# Antibody variants against the zinc-binding domain of primase-helicase

The target was the zinc-binding domain of primase-helicase: MKPMMGSNGLLECHKCGSLDVYACVKGSAWIIECNDCGKKGGEYLRLCTAVRSWNTRGGQLYTVEDYKHDALERKHGL

The starting antibody Fv, numbered sequentially along each chain, was: VH: QVQLQESGPGLVKPSQTLSLTCSFSGFSLSALGIAVGWIRQPSGKGLEWLAYIGGGDFELYNPSLKSRLTISKDTSKNQVSLKITSVTAADTAVYFCARVYDDYFDYWGQGTLVTVSS VL: DIQMTQSTSSLSASVGDRVTITCRASQRIDGYLAWYQQKPGKAVKLLIYYADKLQSGVPSRFSGSGSGTDYTLTISSLQQEDFATYFCQQHFDNLPTFGQGTKLEIK

The predicted pose of the binder on its target:
């Protein structure tokens, strides 16, 4: 079963499954963080790299394109 | 006006610690997406990235060398330092520091040769 | 890690020639590729980033192209000062890796 993706394009937290996940800046780097459990991704100079790393699970990168159908299903109550 | 300059010992004996300093001007390490990196080149060979250091706690190491590398900064002096422990002949190279932006190196120093020899 | 291969180690050309240098990545890097020029005793110069973006101050005779895994650097009319070694580097991830280099020599 593939992980859920939030409307901000970030996968659910690896640790707790929360969709309350956000990107923040720490010094010169970007970090993806879970607001509910505090799980943090790695530190990256570019936001796109931080997002790609967070959205990779078991060696598979999940993209917004992979979730087009799921977004349509949610919009129509499927 | 971005400038970087390496300084190092020239000659280091095997098993000792190699210490390098990068002095820079024309930019701030606190800027988002900016870091200073170290890259080395053995004679007649390719380039190998060693480490980055940026603002806050940001530092990143080449995983193959991580146990031997320590990068640090002194922001009041606009300096970055790299230490490599337990050196061997394989560590003989020209060492460059460079400004990093978005994981490419837009400004480089001239390099400093370090030879590891008895 | 992502391995970068420059299959040609040296290349001979004359002033005025059009020269191409190639670089291949071991996986897709989606245009995150930089090109550098190296001359003995001098600082390395960035020429190209994001596969085709020209660094400020680099002459317009330099251009880059490519996608996926295959990339090229082109010098449209070779000048005397262009004889140097050229390296590619992927900046797709945060573990930068370089090609082995291509030395451009006077024919």
């Amino acid at each position: 079963m593939k992980p859920m993706m939030g409307s901000n394009g970030l996968l659910e937290c690896h640790k707790c499954g929360s969709l309350d996940v956000y990107a923040c800046v720490k010094g010169s780097a970007w970090i993806i963080e879970c607001n509910d459990c505090g799980k943090k991704g790695g530190e990256y100079l570019r936001l796109c790299t931080a997002v790609r790393s967070w959205n990779t699970r078991g060696g598979q990168l999940y993209t917004v394109e992979d979730y087009k159908h799921d977004a349509l299903e949610r919009k129509h109550g499927l | 006006q971005v400038q970087l300059q390496e300084s190092g010992p020239g000659l280091v004996k095997p098993s000792q610690t190699l210490s390098l300093t990068c002095s820079f001007s024309g930019f701030s390490l606190s800027a988002l997406g900016i870091a200073v990196g170290w890259i080395r080149q053995p004679s007649g060979k390719g380039l190998e990235w060693l480490a980055y250091i940026g603002g806050g706690d940001f530092e990143l190491y080449n995983p193959s060398l991580k146990s031997r590398l320590t990068i640090s900064k002194d922001t009041s002096k606009n300096q970055v330092s790299l230490k490599i422990t337990s050196v061997t002949a394989a560590d003989t190279a020209v060492y460059f520091c460079a400004r990093v932006y978005d994981d490419y190196f837009d400004y480089w120093g001239q390099g400093t040769l370090v030879t590891v020899s008895s | 890690d992502i391995q970068m291969t420059q299959s040609t180690s040296s290349l001979s050309a004359s002033v005025g020639d059009r020269v191409t240098i190639t670089c291949r990545a071991s996986q897709r890097i989606d245009g995150y590729l930089a090109w550098y020029q190296q001359k003995p005793g001098k600082a390395v110069k960035l020429l190209i980033y994001y596969a085709d973006k020209l660094q400020s101050g680099v002459p317009s005779r330099f251009s880059g192209s490519g996608s996926g895994t295959d990339y090229t650097l082109t010098i449209s009319s070779l000048q005397q000062e262009d004889f140097a070694t050229y390296f590619c580097q992927q900046h797709f991830d945060n573990l930068p890796t370089f090609g082995q280099g291509t030395k451009l020599e006077i024919k």

All structures and binding effects described here were computed, and none was measured.

## Heavy-chain CDR-H1 and CDR-H2

Design 1 combined two heavy-chain edits, Ala35 to Tyr and Gly54 to Ile. Ala35 had rested against target Leu45, while Gly54 had grazed target Ser28. Predicted affinity decreased sharply, and the starting antibody remained the incumbent. No reliable bound structure emerged. The larger side chains may have crowded the interface, but their effects could not be separated.

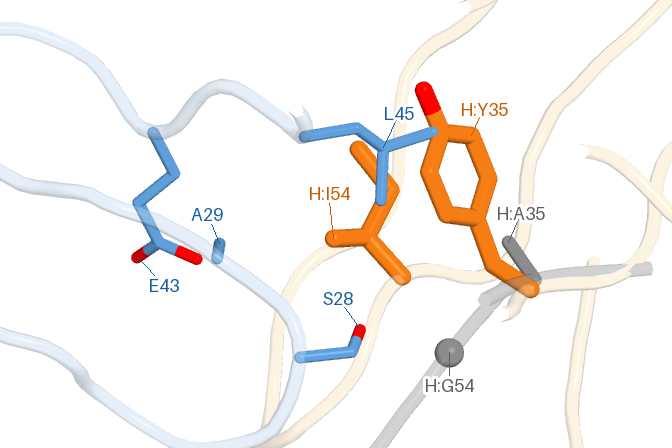
Heavy-chain Ala35 to Tyr and Gly54 to Ile are overlaid on the earlier pose, with old side chains gray, new ones orange, and target Ser28, Ala29, Glu43 and Leu45 blue. Each close-up shows one of several predicted models, with close polar atoms joined by dashes; only those that persist from model to model count as bonds in the text.

Design 2 changed heavy-chain Ile34 to Asn. The isoleucine had formed a backbone hydrogen bond with target Ser28. This variant scored far below the incumbent, and its placement on the target was uncertain. Asparagine offers the same backbone groups, so the likelier problem was the loss of a hydrophobic side chain that supported the loop.

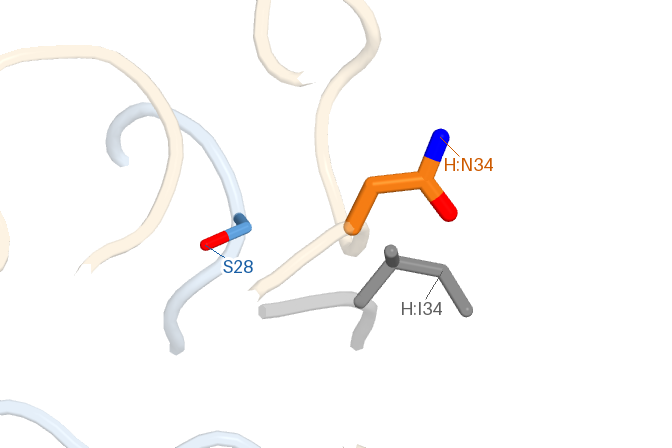
Heavy-chain Ile34 to Asn is overlaid on the earlier pose beside target Ser28.

## The target loop from Glu43 to Arg46

Design 3 paired heavy-chain Phe58 to Tyr with heavy-chain Asp102 to Asn. Phe58 had lain against target Ala29, Glu43 and Leu45, and Asp102 against target Arg46. Predicted affinity increased greatly, and this design became the incumbent. Tyr58 kept the contacts with Glu43 and Leu45, while Asn102 stayed against Arg46 and added a backbone hydrogen bond to it. Both edits roughly preserved shape while altering polar groups, which may have refined the fit, but neither could be credited alone.

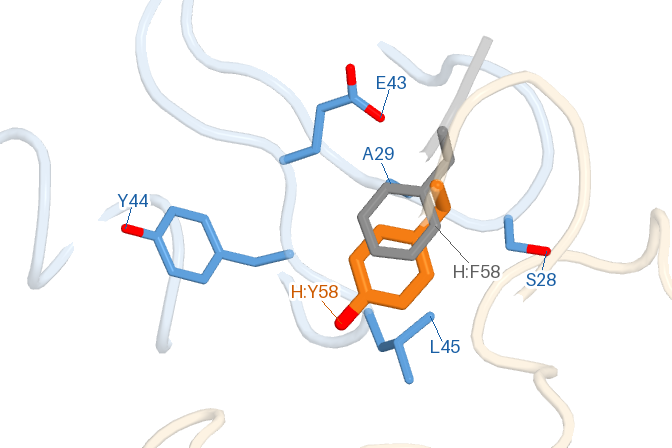
Heavy-chain Phe58 to Tyr is shown with target Ser28, Ala29, Glu43, Tyr44 and Leu45.

## Backbone contacts at target Ser28

Design 4 took heavy-chain Gly33 to Ile. The glycine's backbone had been hydrogen-bonded to that of target Ser28. The calculation strongly disfavored the edit, which was dropped. No dependable complex was obtained. A backbone pairing requires close approach, and a branched side chain probably obstructed it or strained the loop.

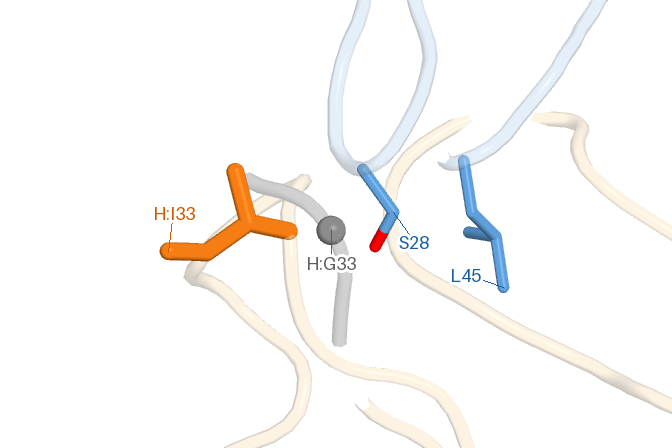
Heavy-chain Gly33 to Ile is overlaid on the earlier pose near target Ser28 and Leu45.

Design 5 changed heavy-chain Gly55 to Ala, at another glycine with a backbone hydrogen bond to target Ser28. It scored below the incumbent and was set aside. Ala55 still hydrogen-bonded to Ser28 and now pressed against target Gly27 and Ser28, and heavy-chain Asp103 gained contact with target Leu45. However, heavy-chain Leu29 lost its backbone hydrogen bond to Ser28. Even a methyl group may have disturbed the surrounding network enough to outweigh the added packing.

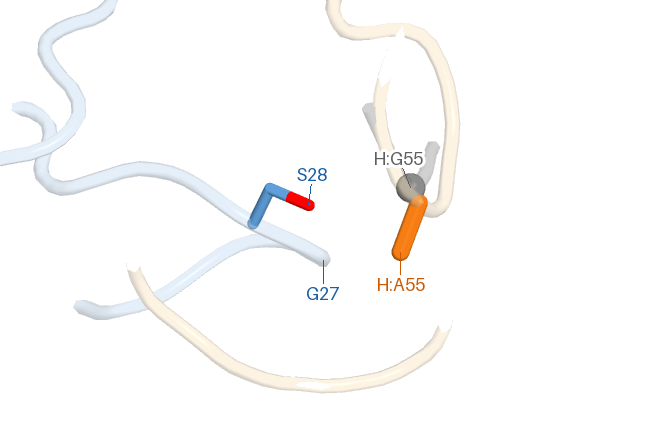
Heavy-chain Gly55 to Ala is shown beside target Gly27 and Ser28.

## Ring side chains near target Leu45 and Arg46

Design 6 changed light-chain His91 to Tyr. The histidine had hydrogen-bonded to target Arg46 through both backbone and side-chain contacts. The edit was expected to enhance affinity and was carried into the new incumbent. Tyr91 retained the backbone bond and traded the other for packing against Arg46. That arginine also gained a backbone hydrogen bond from light-chain Asp93, and heavy-chain Asp103 settled against it and target Leu45. Meanwhile, light-chain Tyr32 lost its packing with Arg46, as did heavy-chain Ala35 with Leu45. Aromatic rings pair well with arginine's flat, charged end, which may explain the net gain.

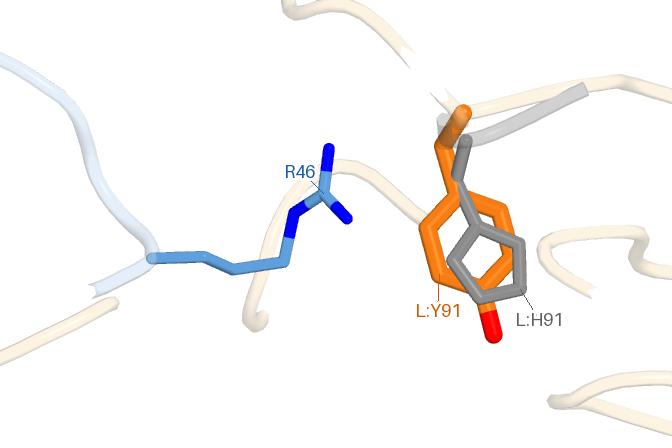
Light-chain His91 to Tyr is shown with target Arg46.

Design 7 took heavy-chain Tyr58 to Gln, replacing a ring that had leaned on target Glu43 and Leu45. By the score it was far inferior, so Tyr58 stayed. The variant could not be positioned with confidence. A flexible, polar glutamine presumably lacked the ring's broad packing surface.

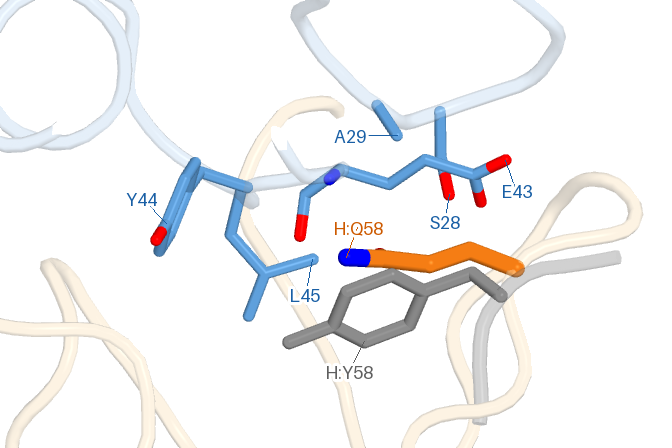
Heavy-chain Tyr58 to Gln is shown with target Ser28, Ala29, Glu43, Tyr44 and Leu45.

## In and around CDR-H1

Design 8 changed heavy-chain Leu29 to Gly. In the incumbent, Leu29 had made a backbone hydrogen bond to target Ser28. A large decrease in predicted affinity ruled the edit out, and no trustworthy binding geometry was found. The leucine side chain may have anchored the loop, whereas glycine would have left it more mobile.

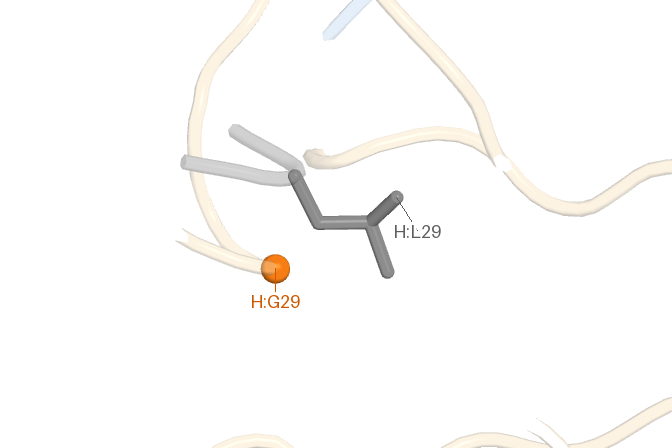
Heavy-chain Leu29 to Gly is overlaid on the earlier pose, with no target residue close enough to draw.

Design 9 combined heavy-chain Gly33 to Tyr and Gly54 to His. Gly33 had paired with the backbone of target Ser28, a residue that Gly54 only brushed. The pair scored far below the incumbent and was discarded. Its bound arrangement remained unresolved. Crowding at position 33 would agree with design 4, although the share due to position 54 was unknown.

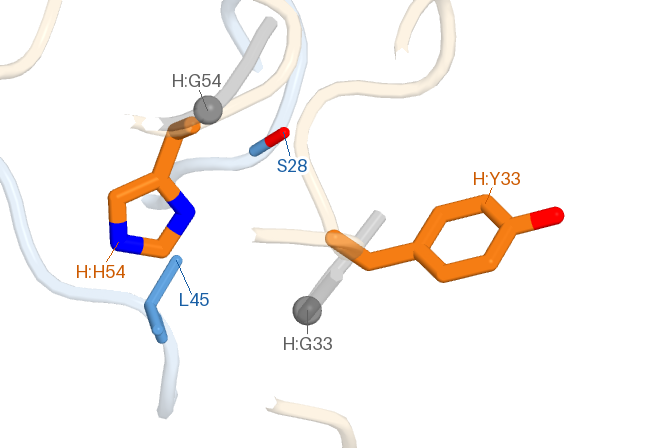
Heavy-chain Gly33 to Tyr and Gly54 to His are overlaid on the earlier pose near target Ser28 and Leu45.

Design 10 took heavy-chain Ala35 to Arg. By this stage the alanine had only marginal contact with target Leu45. The edit was expected to reduce affinity severely and was not kept. The calculation produced no convincing complex. A long, charged side chain probably fitted poorly beside the hydrophobic leucine, and limited room would also be consistent with design 1.

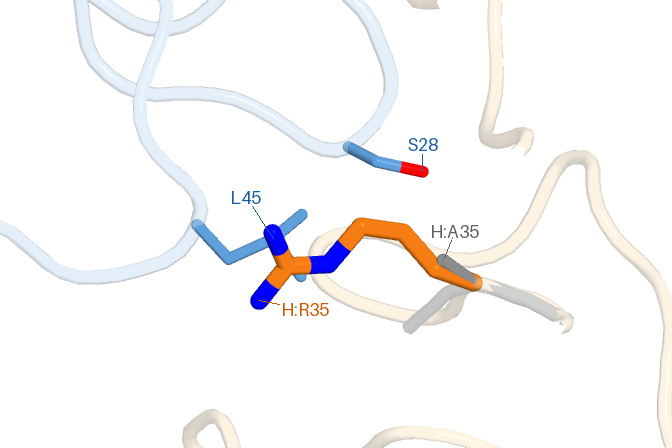
Heavy-chain Ala35 to Arg is overlaid on the earlier pose near target Ser28 and Leu45.

Design 11 changed heavy-chain Ser30 to Thr, where the serine had lightly touched target Gly27 and Ser28. Predicted affinity was essentially unchanged, and the incumbent stood. Threonine made the same faint contacts, suggesting that its extra methyl group had room but little to engage.

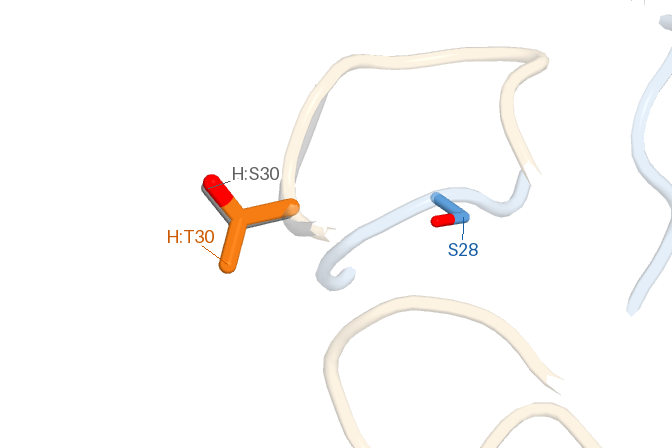
Heavy-chain Ser30 to Thr is shown beside target Ser28.

Design 12 changed heavy-chain Ile34 to Leu, returning to a residue with a backbone hydrogen bond to target Ser28. It scored about level with the incumbent, which kept Ile34. Leucine preserved the bond. Set beside the asparagine of design 2, this suggested that hydrophobic character mattered more here than exact branching.

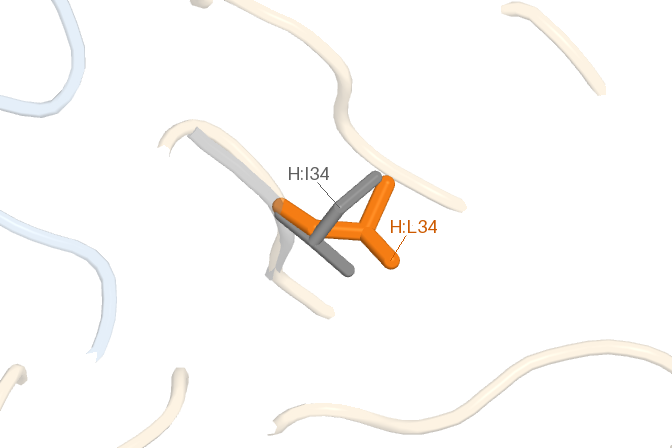
Heavy-chain Ile34 to Leu is shown, with no target residue near enough to appear.

## Heavy-chain residues around target Leu45

Design 13 paired heavy-chain Tyr58 to Phe with heavy-chain Asp103 to Gly. Tyr58 had contacted target Glu43 and Leu45, while Asp103 had packed against target Leu45 and Arg46 and formed a salt bridge with the latter. The calculation heavily disfavored the combination, and neither edit was retained.

Phe58 covered target Ala29, Glu43 and Leu45, but Gly103 only skimmed Leu45. Heavy-chain Ala35 and Val100 gained packing with Leu45, and light-chain Tyr32 with Arg46. Heavy-chain Asp57 lost its packing with target Lys26, and light-chain Asp93 its backbone bond to Arg46. The missing salt bridge was a plausible cause, though the return to phenylalanine could also have contributed.

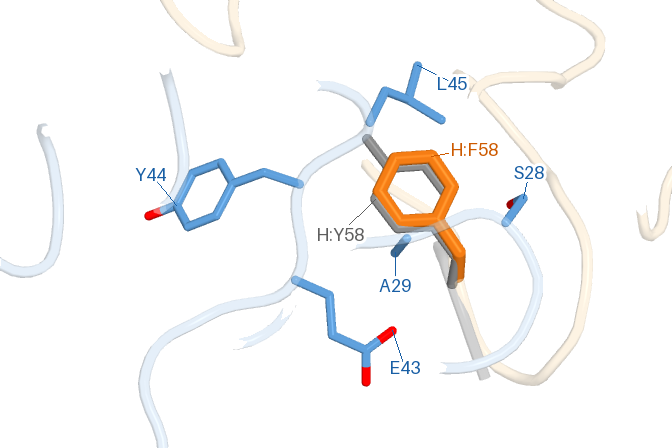
Heavy-chain Tyr58 to Phe is shown with target Ser28, Ala29, Glu43, Tyr44 and Leu45.

Design 14 took heavy-chain Tyr52 to Met. The tyrosine had made no consistent contact with the target. This design was superior by the score and became the incumbent. Met52 only just reached target Leu45, so direct contacts did not explain the gain. A slimmer, flexible side chain may have let neighboring residues settle more comfortably.

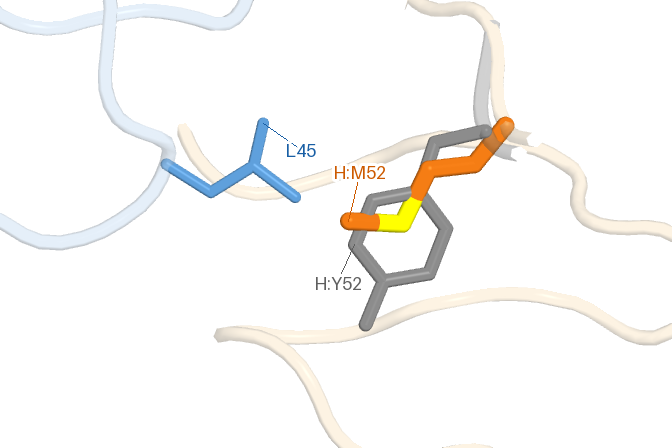
Heavy-chain Tyr52 to Met is shown near target Leu45.

Design 15 changed heavy-chain Tyr58 to Thr. In the incumbent, the ring had lain across target Ala29, Glu43 and Leu45. Predicted affinity decreased steeply, and tyrosine was retained. Thr58 hydrogen-bonded to Glu43 but lost the ring's packing. Heavy-chain Leu32 and Val100 gained contact with target Ser28 and Leu45, respectively, while heavy-chain Leu29, Ala31 and Gly55 lost backbone hydrogen bonds to Ser28. Together with design 7, this suggested that polar contacts could not replace the ring, which may also have steadied the Ser28 network.

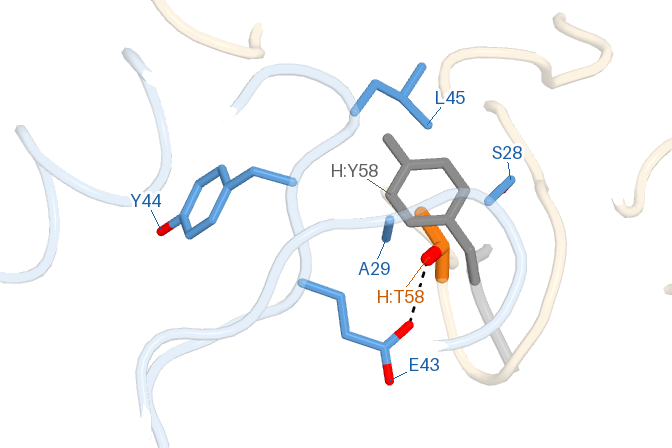
Heavy-chain Tyr58 to Thr is shown with target Ser28, Ala29, Glu43, Tyr44 and Leu45.

## The whole interface

Design 14 was the best overall: VH: QVQLQESGPGLVKPSQTLSLTCSFSGFSLSALGIAVGWIRQPSGKGLEWLAMIGGGDYELYNPSLKSRLTISKDTSKNQVSLKITSVTAADTAVYFCARVYNDYFDYWGQGTLVTVSS VL: DIQMTQSTSSLSASVGDRVTITCRASQRIDGYLAWYQQKPGKAVKLLIYYADKLQSGVPSRFSGSGSGTDYTLTISSLQQEDFATYFCQQYFDNLPTFGQGTKLEIK

It carried heavy-chain Tyr52 to Met, Phe58 to Tyr and Asp102 to Asn, plus light-chain His91 to Tyr. It scored far above the starting antibody, and its interface was predicted with confidence.

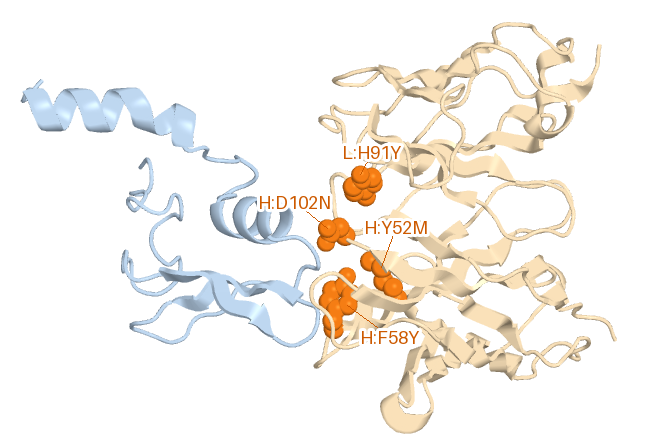
The final complex is shown with the target pale blue, the binder pale orange, and side chains that differ from the start as orange spheres.

The predictions favored a binder that surrounded target Ser28 with backbone hydrogen bonds, here from heavy-chain Leu29, Ala31, Gly33, Ile34 and Gly55. The preferred heavy-chain residues were glycine at 33 and 55, leucine at 29, isoleucine or leucine at 34, and a small alanine at 35. Near target Leu45, they were an aromatic ring at 58 and methionine rather than tyrosine at 52.

Around target Arg46, the favored arrangement combined light-chain Tyr91, backbone bonds from light-chain residues 91 to 93, and a neutral Asn102 beside an acidic Asp103 in the heavy chain, although those last two were never edited alone. Untested supporting contacts included heavy-chain Leu32 against target Val25, Ala29 and Trp30, and a salt bridge from heavy-chain Asp57 to target Lys26.

In the heavy chain, the predictions argued against adding bulk at 33, 35 or 55, removing the side chain at 29, making 34 polar, or exchanging the ring at 58 for a smaller polar group.